# Mutating a nanobody against a Serratia YmgB/AriR family protein

The target was a biofilm development regulator of the YmgB/AriR family from Serratia. Its site combined a helical surface, carrying both aromatic and charged side chains, with neighbouring loops.

Target sequence: MNKRENIAIEISNYFSDTGITLKNEFELLGLIVAEMSQQDSPLSKKAIILKIYKRLEAEKKEELLFQYRKLLAFFL

Starting nanobody (VHH) sequence: QVQLVESGGRLVQTGGSLRLSCAASGDTDSILIMGWFRQAPGKEREFVAAIRWSTGRTYYADSVAGRFTISRDNAKNTVALQMNSLKPEDTAIYYCAAFSKLSEDYFYVYWGQGTQVTVSS

Modelled complex:
């Protein structure tokens, strides 16, 4: 089993363990908002874009990649 | 500033229906997306449904698709969540949220205080 397959298995197990299912880009926005708004402060557009980019880099499932790209376009 | 007030949460039986309401006031012109989140005991807050203010397009979490309907009343700056075919798993505090534009570089999320929904067997 090569390095790339091991990484893909780890990411898949993570999402399976958390029960996260994303049907649209605003579900993704909801996750990002929940993570960021714990600070009760304005949300930087740049910070939101960076979080989308980080998730897009780690994501392998085509359905999720499509949603990340749609959300990125909403902010650009 | 935007203020959000939820109402309508109560105890219902499995299979029942319930309608939640959220009234927005203040700088409602800044709202880009309005929606609902929920938080069950011991779990993280999760997305339920949203409506894009400019288009009226609606979005749902997979767990509620086909059972819940979000709608808006523009004349009253109110969104509603019609919840049908309720299950014990839908038990949670439901929070209204508004994702608003502050400037070209900054946004803000306003939250209501939450309304309790309890679904019994």
């Amino acid at each position: 089993m090569n390095k790339r397959e091991n990484i893909a298995i780890e990411i898949s197990n993570y999402f399976s363990d958390t029960g996260i299912t994303l049907k649209n880009e605003f579900e993704l926005l909801g996750l990002i908002v929940a993570e960021m708004s714990q600070q009760d402060s304005p949300l930087s557009k740049k910070a939101i874009i960076l979080k989308i980019y980080k998730r897009l880099e780690a994501e392998k499932k085509e359905e999720l990649l499509f949603q990340y790209r749609k959300l990125l376009a909403f902010f650009l | 500033q935007v203020q959000l007030v939820e109402s309508g949460g109560r105890l219902v039986q499995t299979g029942g229906s319930l309608r939640l309401s959220c009234a927005a006031s203040g700088d409602t012109d800044s709202i880009l997306i309005m929606g609902w989140f929920r938080q069950a005991p011991g779990k993280e807050r999760e997305f339920v449904a949203a409506i894009r203010w400019s288009t009226g397009r609606t979005y749902y979490a997979d767990s509620v698709a086909g059972r819940f309907t979000i709608s808006r009343d523009n004349a009253k700056n109110t969104v509603a969540l019609q919840m049908n075919s309720l299950k014990p798993e839908d038990t949670a505090i439901y929070y209204c949220a508004a994702f608003s534009k502050l400037s070209e570089d900054y946004f803000y999320v306003y939250w209501g205080q939450g309304t309790q929904v309890t679904v019994s067997s």

Residues are numbered sequentially along each chain, not by an antibody scheme. At the start, the binder's CDR1 and CDR2 lay against target F26 and F74, while CDR3 followed the target from D40 to K45 and reached F75. All structures and binding effects here were computed rather than measured, and however plausible, they remain predictions.

## Step 1: I33→L

The binder was changed by I33→L in CDR1, where isoleucine touched target F26 and F74. No net effect on binding was predicted. Leucine kept F26 but lost F74, apparently at little cost, and the starting design stayed.

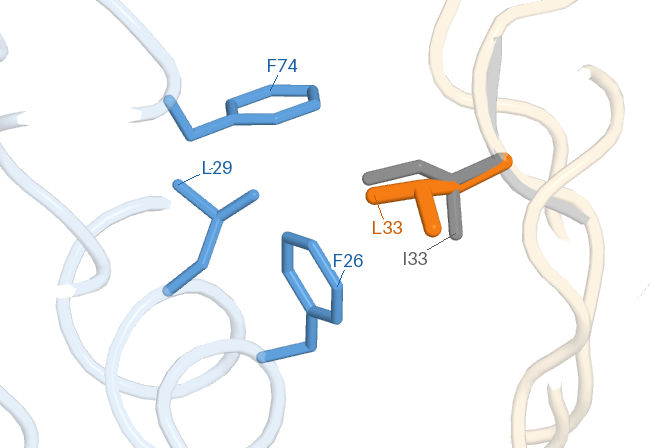
I33→L beside target F26, L29 and F74, with the old side chain gray (overlaid on the new pose), the new one orange and target residues blue. Throughout, dashed lines are the polar contacts of just the one model drawn; some don't hold up in repeat predictions, and the text doesn't count them.

## Step 2: L102→I

Binder L102, in CDR3, rested on target P42. Against the best design so far, the L102→I variant tied on predicted affinity. Isoleucine still met P42, suggesting that either isomer could cover the proline, and binder D62 gained a hydrogen bond to target T21. The mutation was not kept.

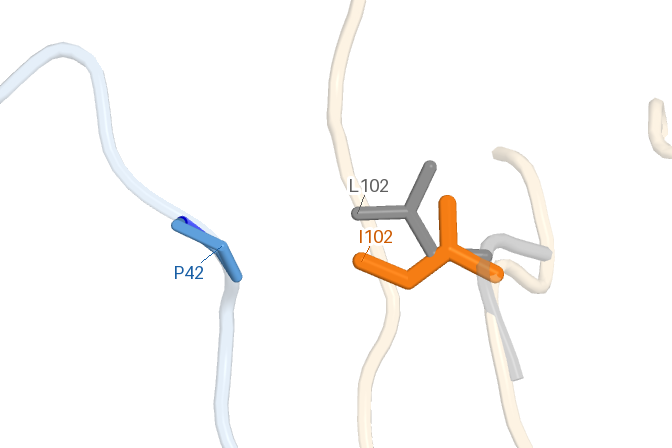
L102→I beside target P42.

## Step 3: E104→D

Binder E104, in CDR3, only grazed target K45. With E104→D, computed binding came out about equal to that of the best design so far. The shorter acid was just as peripheral, which probably explained the tie, and E104 stayed.

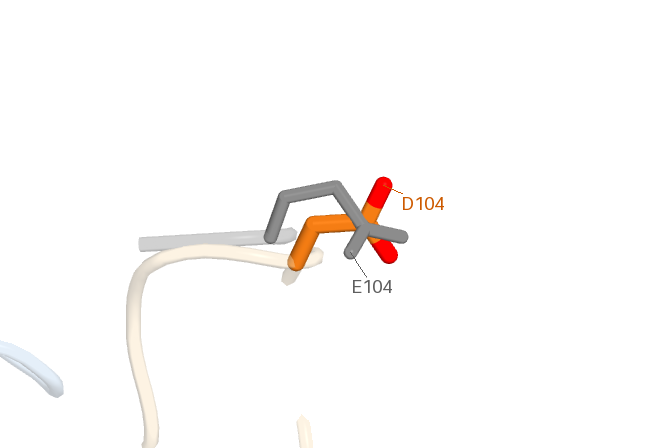
E104→D, with no target residue near enough to draw.

## Step 4: D105→P

In CDR3, the backbone of D105 formed a hydrogen bond with that of target K45. With D105→P, the binder appeared in the prediction to bind less tightly. It could not be placed reliably and was dropped. Proline lacks an amide hydrogen and restricts the backbone, and either property could have disturbed the pairing.

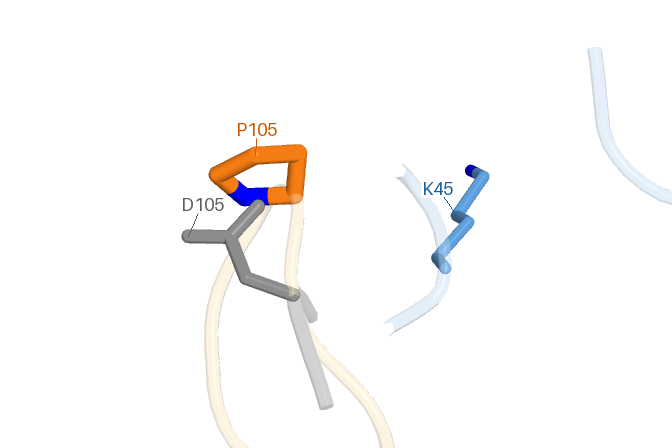
D105→P beside target K45.

## Step 5: F107→Y

Binder F107, in CDR3, lay against target K45 and F75 and shared a backbone hydrogen bond with L43. F107→Y was a large predicted gain for binding and was carried forward.

Tyrosine kept the same partners. Elsewhere, binder Y59 gained target E25, binder D62 lost its packing and salt bridge with target K23, and binder F99 lost target V33. These shifts did not readily explain the gain. Possibly the hydroxyl suited the partly polar surroundings while the ring preserved the packing.

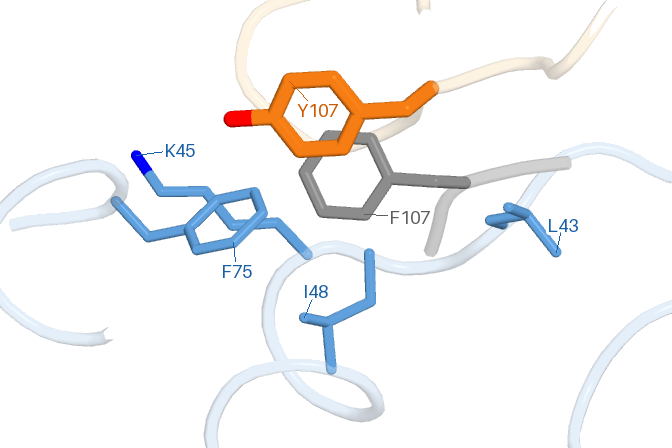
F107→Y among target L43, K45, I48 and F75.

## Step 6: L32→F and Y108→P

Binder L32, in CDR1, touched target F74, while Y108, in CDR3, lay along target D40, S41 and P42 and hydrogen-bonded to D40. With L32→F and Y108→P, the prediction was that the binder might well bind far less avidly. No dependable pose emerged, and both were discarded. Proline may have stripped the loop contacts, or phenylalanine crowded F74.

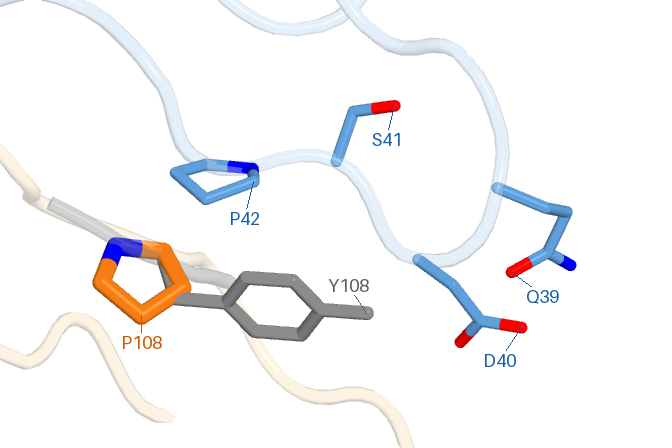
Y108→P, overlaid on the earlier pose, beside target Q39, D40, S41 and P42.

## Step 7: D105→W and Y107→L

The binder was changed by D105→W and Y107→L. The old residues paired with the target backbone at K45 and L43 respectively, and Y107 also touched K45 and F75. Severe impairment of predicted binding followed. The variant's position was uncertain, and it was set aside. Added bulk at 105, the missing ring at 107, or both may have unsettled CDR3.

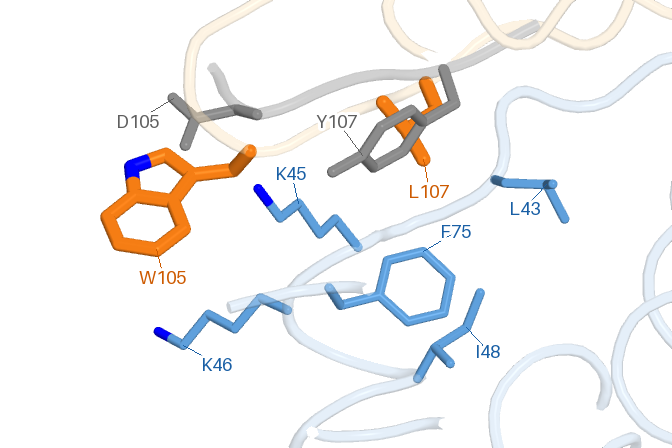
D105→W and Y107→L near target L43, K45, K46, I48 and F75.

## Step 8: D105→E and Y106→N

Next to D105 and its backbone bond to target K45, binder Y106 covered target P42 and S44. Against the best design so far, the variant with D105→E and Y106→N lost heavily on predicted affinity.

E105 preserved the backbone bond, while N106 held P42 but not S44. New contacts from binder F99 to target V33 and binder Y107 to target I48 did not compensate. Losing the broad ring was a plausible cause, though the longer acid could have contributed. Neither was kept.

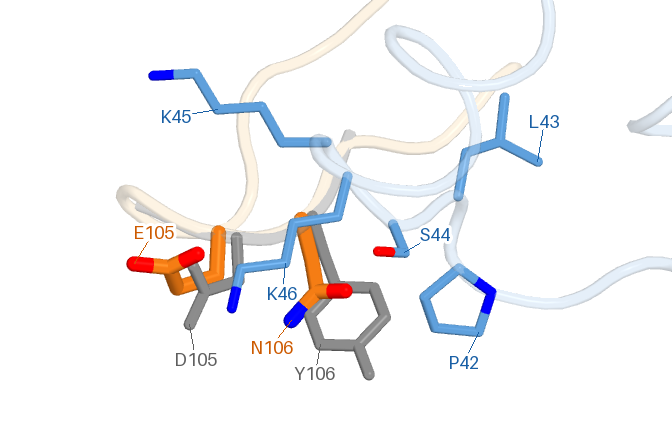
D105→E and Y106→N along target P42 to K46.

## Step 9: L32→Y and F99→G

Binder L32 met target F74, and F99, in CDR3, sat against target L29 and F75. With L32→Y and F99→G, computed binding came out far weaker than for the best design so far. The complex could not be modelled with confidence, and the pair was dropped. Glycine may have left a hydrophobic gap, but its effect was inseparable from the tyrosine's.

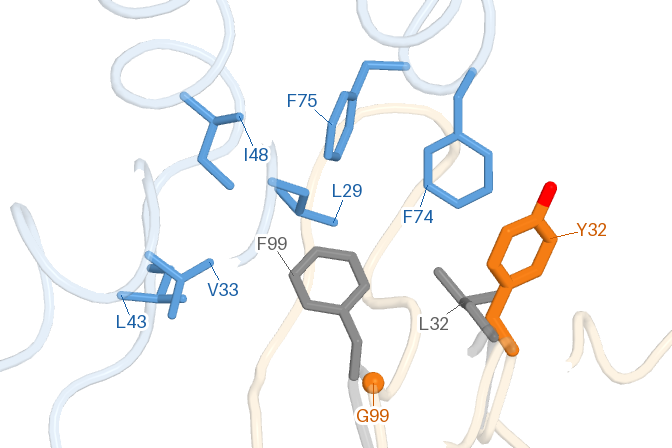
L32→Y and F99→G, overlaid on the earlier pose, near target L29, V33, L43, I48, F74 and F75.

## Step 10: D105→E and Y107→L

Binder D105 and Y107 supplied the backbone bonds to target K45 and L43, with Y107 also leaning on K45 and F75. With D105→E and Y107→L, the modelled binder appeared to bind far less tightly. It found no clear placement and was not retained. Since glutamate had preserved its backbone bond in step 8, leucine seemed the likelier cause, although that variant had also fared badly.

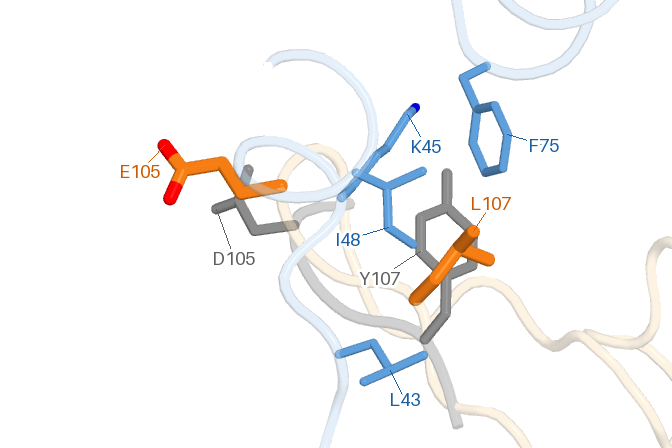
D105→E and Y107→L near target L43, K45, I48 and F75.

## Step 11: Y59→R

Binder Y59, in CDR2, lay across target N24, E25 and F26. Y59→R was a predicted gain for binding and joined Y107 in the best design so far.

Arginine kept those contacts and added a salt bridge to E25, probably the source of the benefit, despite lying near the positive target K70. Binder R57 was no longer close to that lysine, and binder F47 and A50 gained contact with target F26.

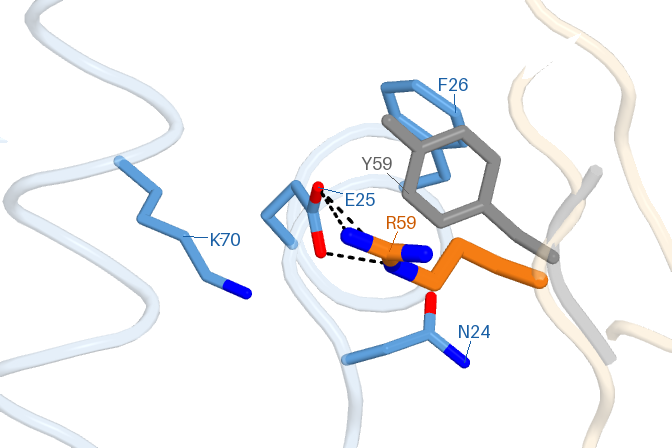
Y59→R beside target N24, E25, F26 and K70.

## Step 12: Y106→G

Binder Y106 still covered target P42 and S44. With Y106→G, the binder might well bind much less avidly, according to the prediction. No reliable pose remained, and tyrosine stayed. Glycine presumably removed the packing and loosened CDR3 between its backbone bonds to the target.

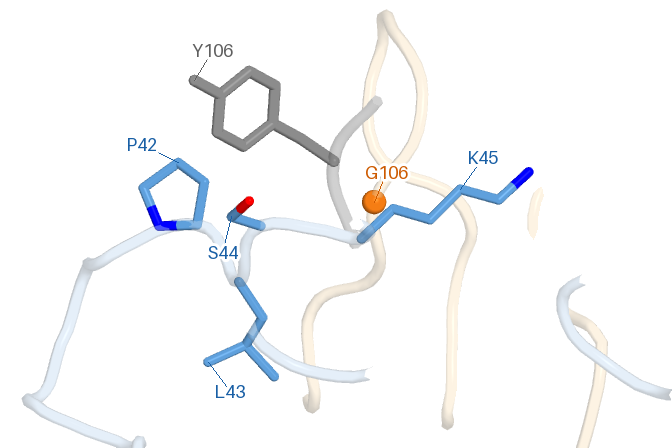
Y106→G, overlaid on the earlier pose, beside target P42 to K45.

## Step 13: R52→V

The binder was changed by R52→V in CDR2, where arginine touched target F26 and F74. What followed was a large impairment of predicted binding. Valine reached only F26, and binder R59 lost its packing against target E25. Arginine was retained; its length and flat guanidinium group probably let it span both rings.

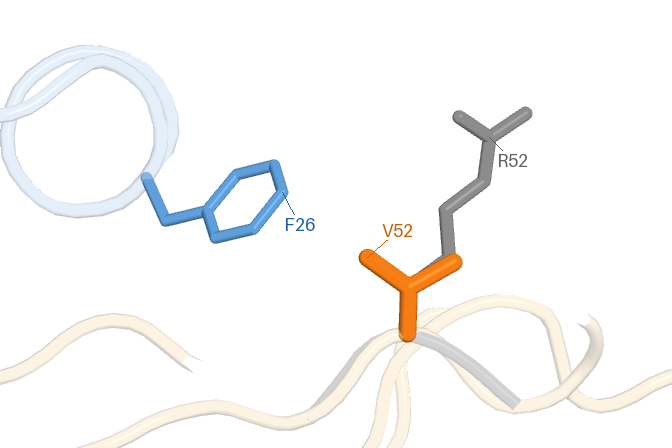
R52→V beside target F26, with the old binder overlaid on the new pose.

## Step 14: F99→S

Binder F99 now nestled among target L29, I48, F74 and F75. Against the best design so far, the F99→S variant lost by a wide margin on predicted affinity. Its placement was unresolved, and F99 stayed. A small polar side chain seemed unable to fill this hydrophobic patch, consistent with the glycine variant in step 9.

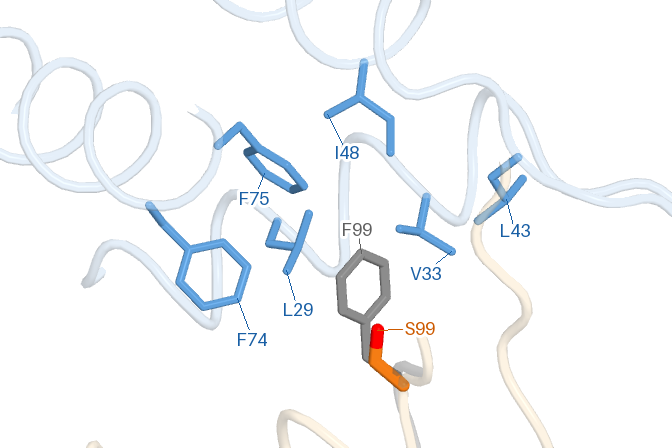
F99→S, overlaid on the earlier pose, among target L29, V33, L43, I48, F74 and F75.

## Step 15: Y107→L

Binder Y107, against target K45 and F75 and backbone-bonded to L43, was next mutated alone. With Y107→L, computed binding came out far weaker than for the best design so far. The variant lacked a trustworthy pose and was dropped. Leucine could therefore have sufficed for the losses in steps 7 and 10. The position seemed to need an aromatic ring, beyond mere hydrophobicity.

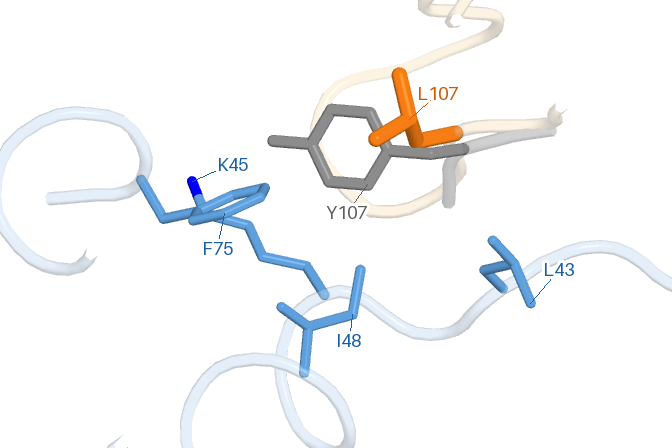
Y107→L, overlaid on the earlier pose, among target L43, K45, I48 and F75.

## Step 16: L32→S

Binder L32 touched only target F74. With L32→S, the binder appeared in the prediction to hold the target far less tightly. No settled arrangement was found, and leucine stayed. Serine was probably too short and polar to cover the phenyl ring.

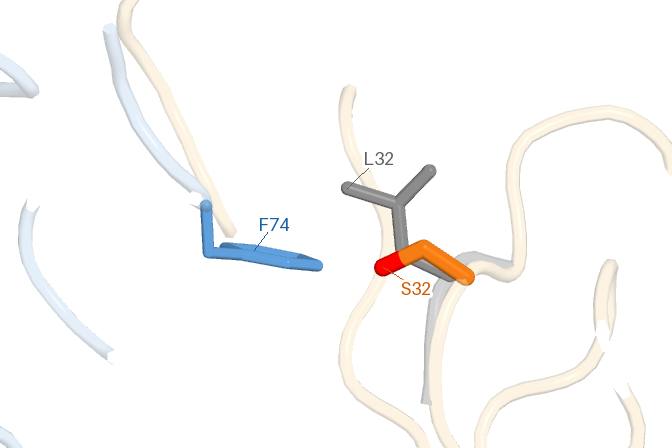
L32→S, overlaid on the earlier pose, beside target F74.

## Step 17: I33→L and M34→V

In CDR1, I33 touched target F26 and F74, while M34 had no consistent target contact. Together, I33→L and M34→V were a predicted gain for binding, and both were carried forward.

L33 met both rings, V34 made no steady contact, and binder V109 lost target V33, so the contacts offered no clear explanation. In step 1, leucine alone had tied and missed F74. Valine might have adjusted how CDR1 sat, but it was never tested alone, and the binder had changed elsewhere since then.

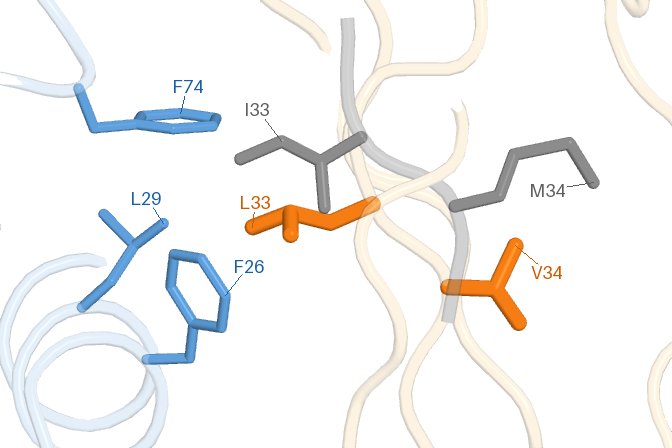
I33→L and M34→V with target F26, L29 and F74.

## Step 18: L102→I and Y108→R

Binder L102 rested on target P42, and binder Y108 on target D40, S41 and P42. With L102→I and Y108→R, the modelling suggested that the binder might well bind far less avidly.

I102 kept P42. R108 touched D40 and hydrogen-bonded to its backbone but gave up S41 and P42. Because L102→I had been neutral in the starting design, losing the tyrosine's cover of this loop was the likelier cause. Neither mutation was kept.

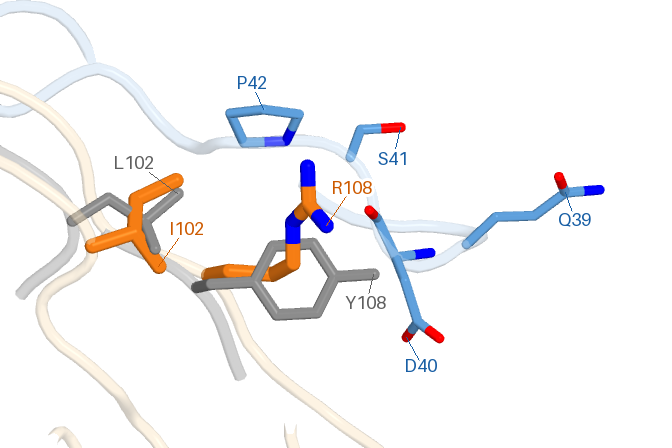
L102→I and Y108→R beside target Q39, D40, S41 and P42.

## The final design: I33→L, M34→V, Y59→R and F107→Y

The best design overall had a confidently modelled interface and was predicted to bind far better than the starting nanobody.

Final sequence: QVQLVESGGRLVQTGGSLRLSCAASGDTDSILLVGWFRQAPGKEREFVAAIRWSTGRTRYADSVAGRFTISRDNAKNTVALQMNSLKPEDTAIYYCAAFSKLSEDYYYVYWGQGTQVTVSS

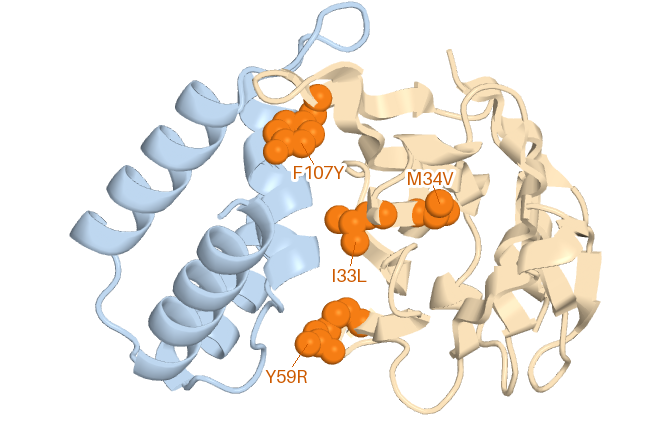
The final complex, with the target pale blue, the binder pale orange and side chains that differ from the start as orange spheres.

## What this target wants from a binder

The predictions favored broad cover of target F26, F74 and F75 and their hydrophobic neighbours. On the binder, that meant leucine at 32, a long arginine at 52 and phenylalanine at 99, with L33 and V34 favored as a pair. At binder position 59, arginine was preferred to tyrosine, probably for its pairing with target E25.

Along target D40 to K45, they favored a CDR3 that made backbone hydrogen bonds through 105 and 107 and carried tyrosines at 106, 107 and 108. Position 107 was especially selective, with tyrosine well ahead of both phenylalanine and leucine.

They argued against small side chains at binder positions 32, 52, 99 and 106, proline at 105 and leucine at 107. Aromatics at 32, tryptophan or glutamate at 105, asparagine at 106 and proline or arginine at 108 were tested only in pairs, so their individual costs remained uncertain. Conservative swaps at 102 and 104 made little predicted difference.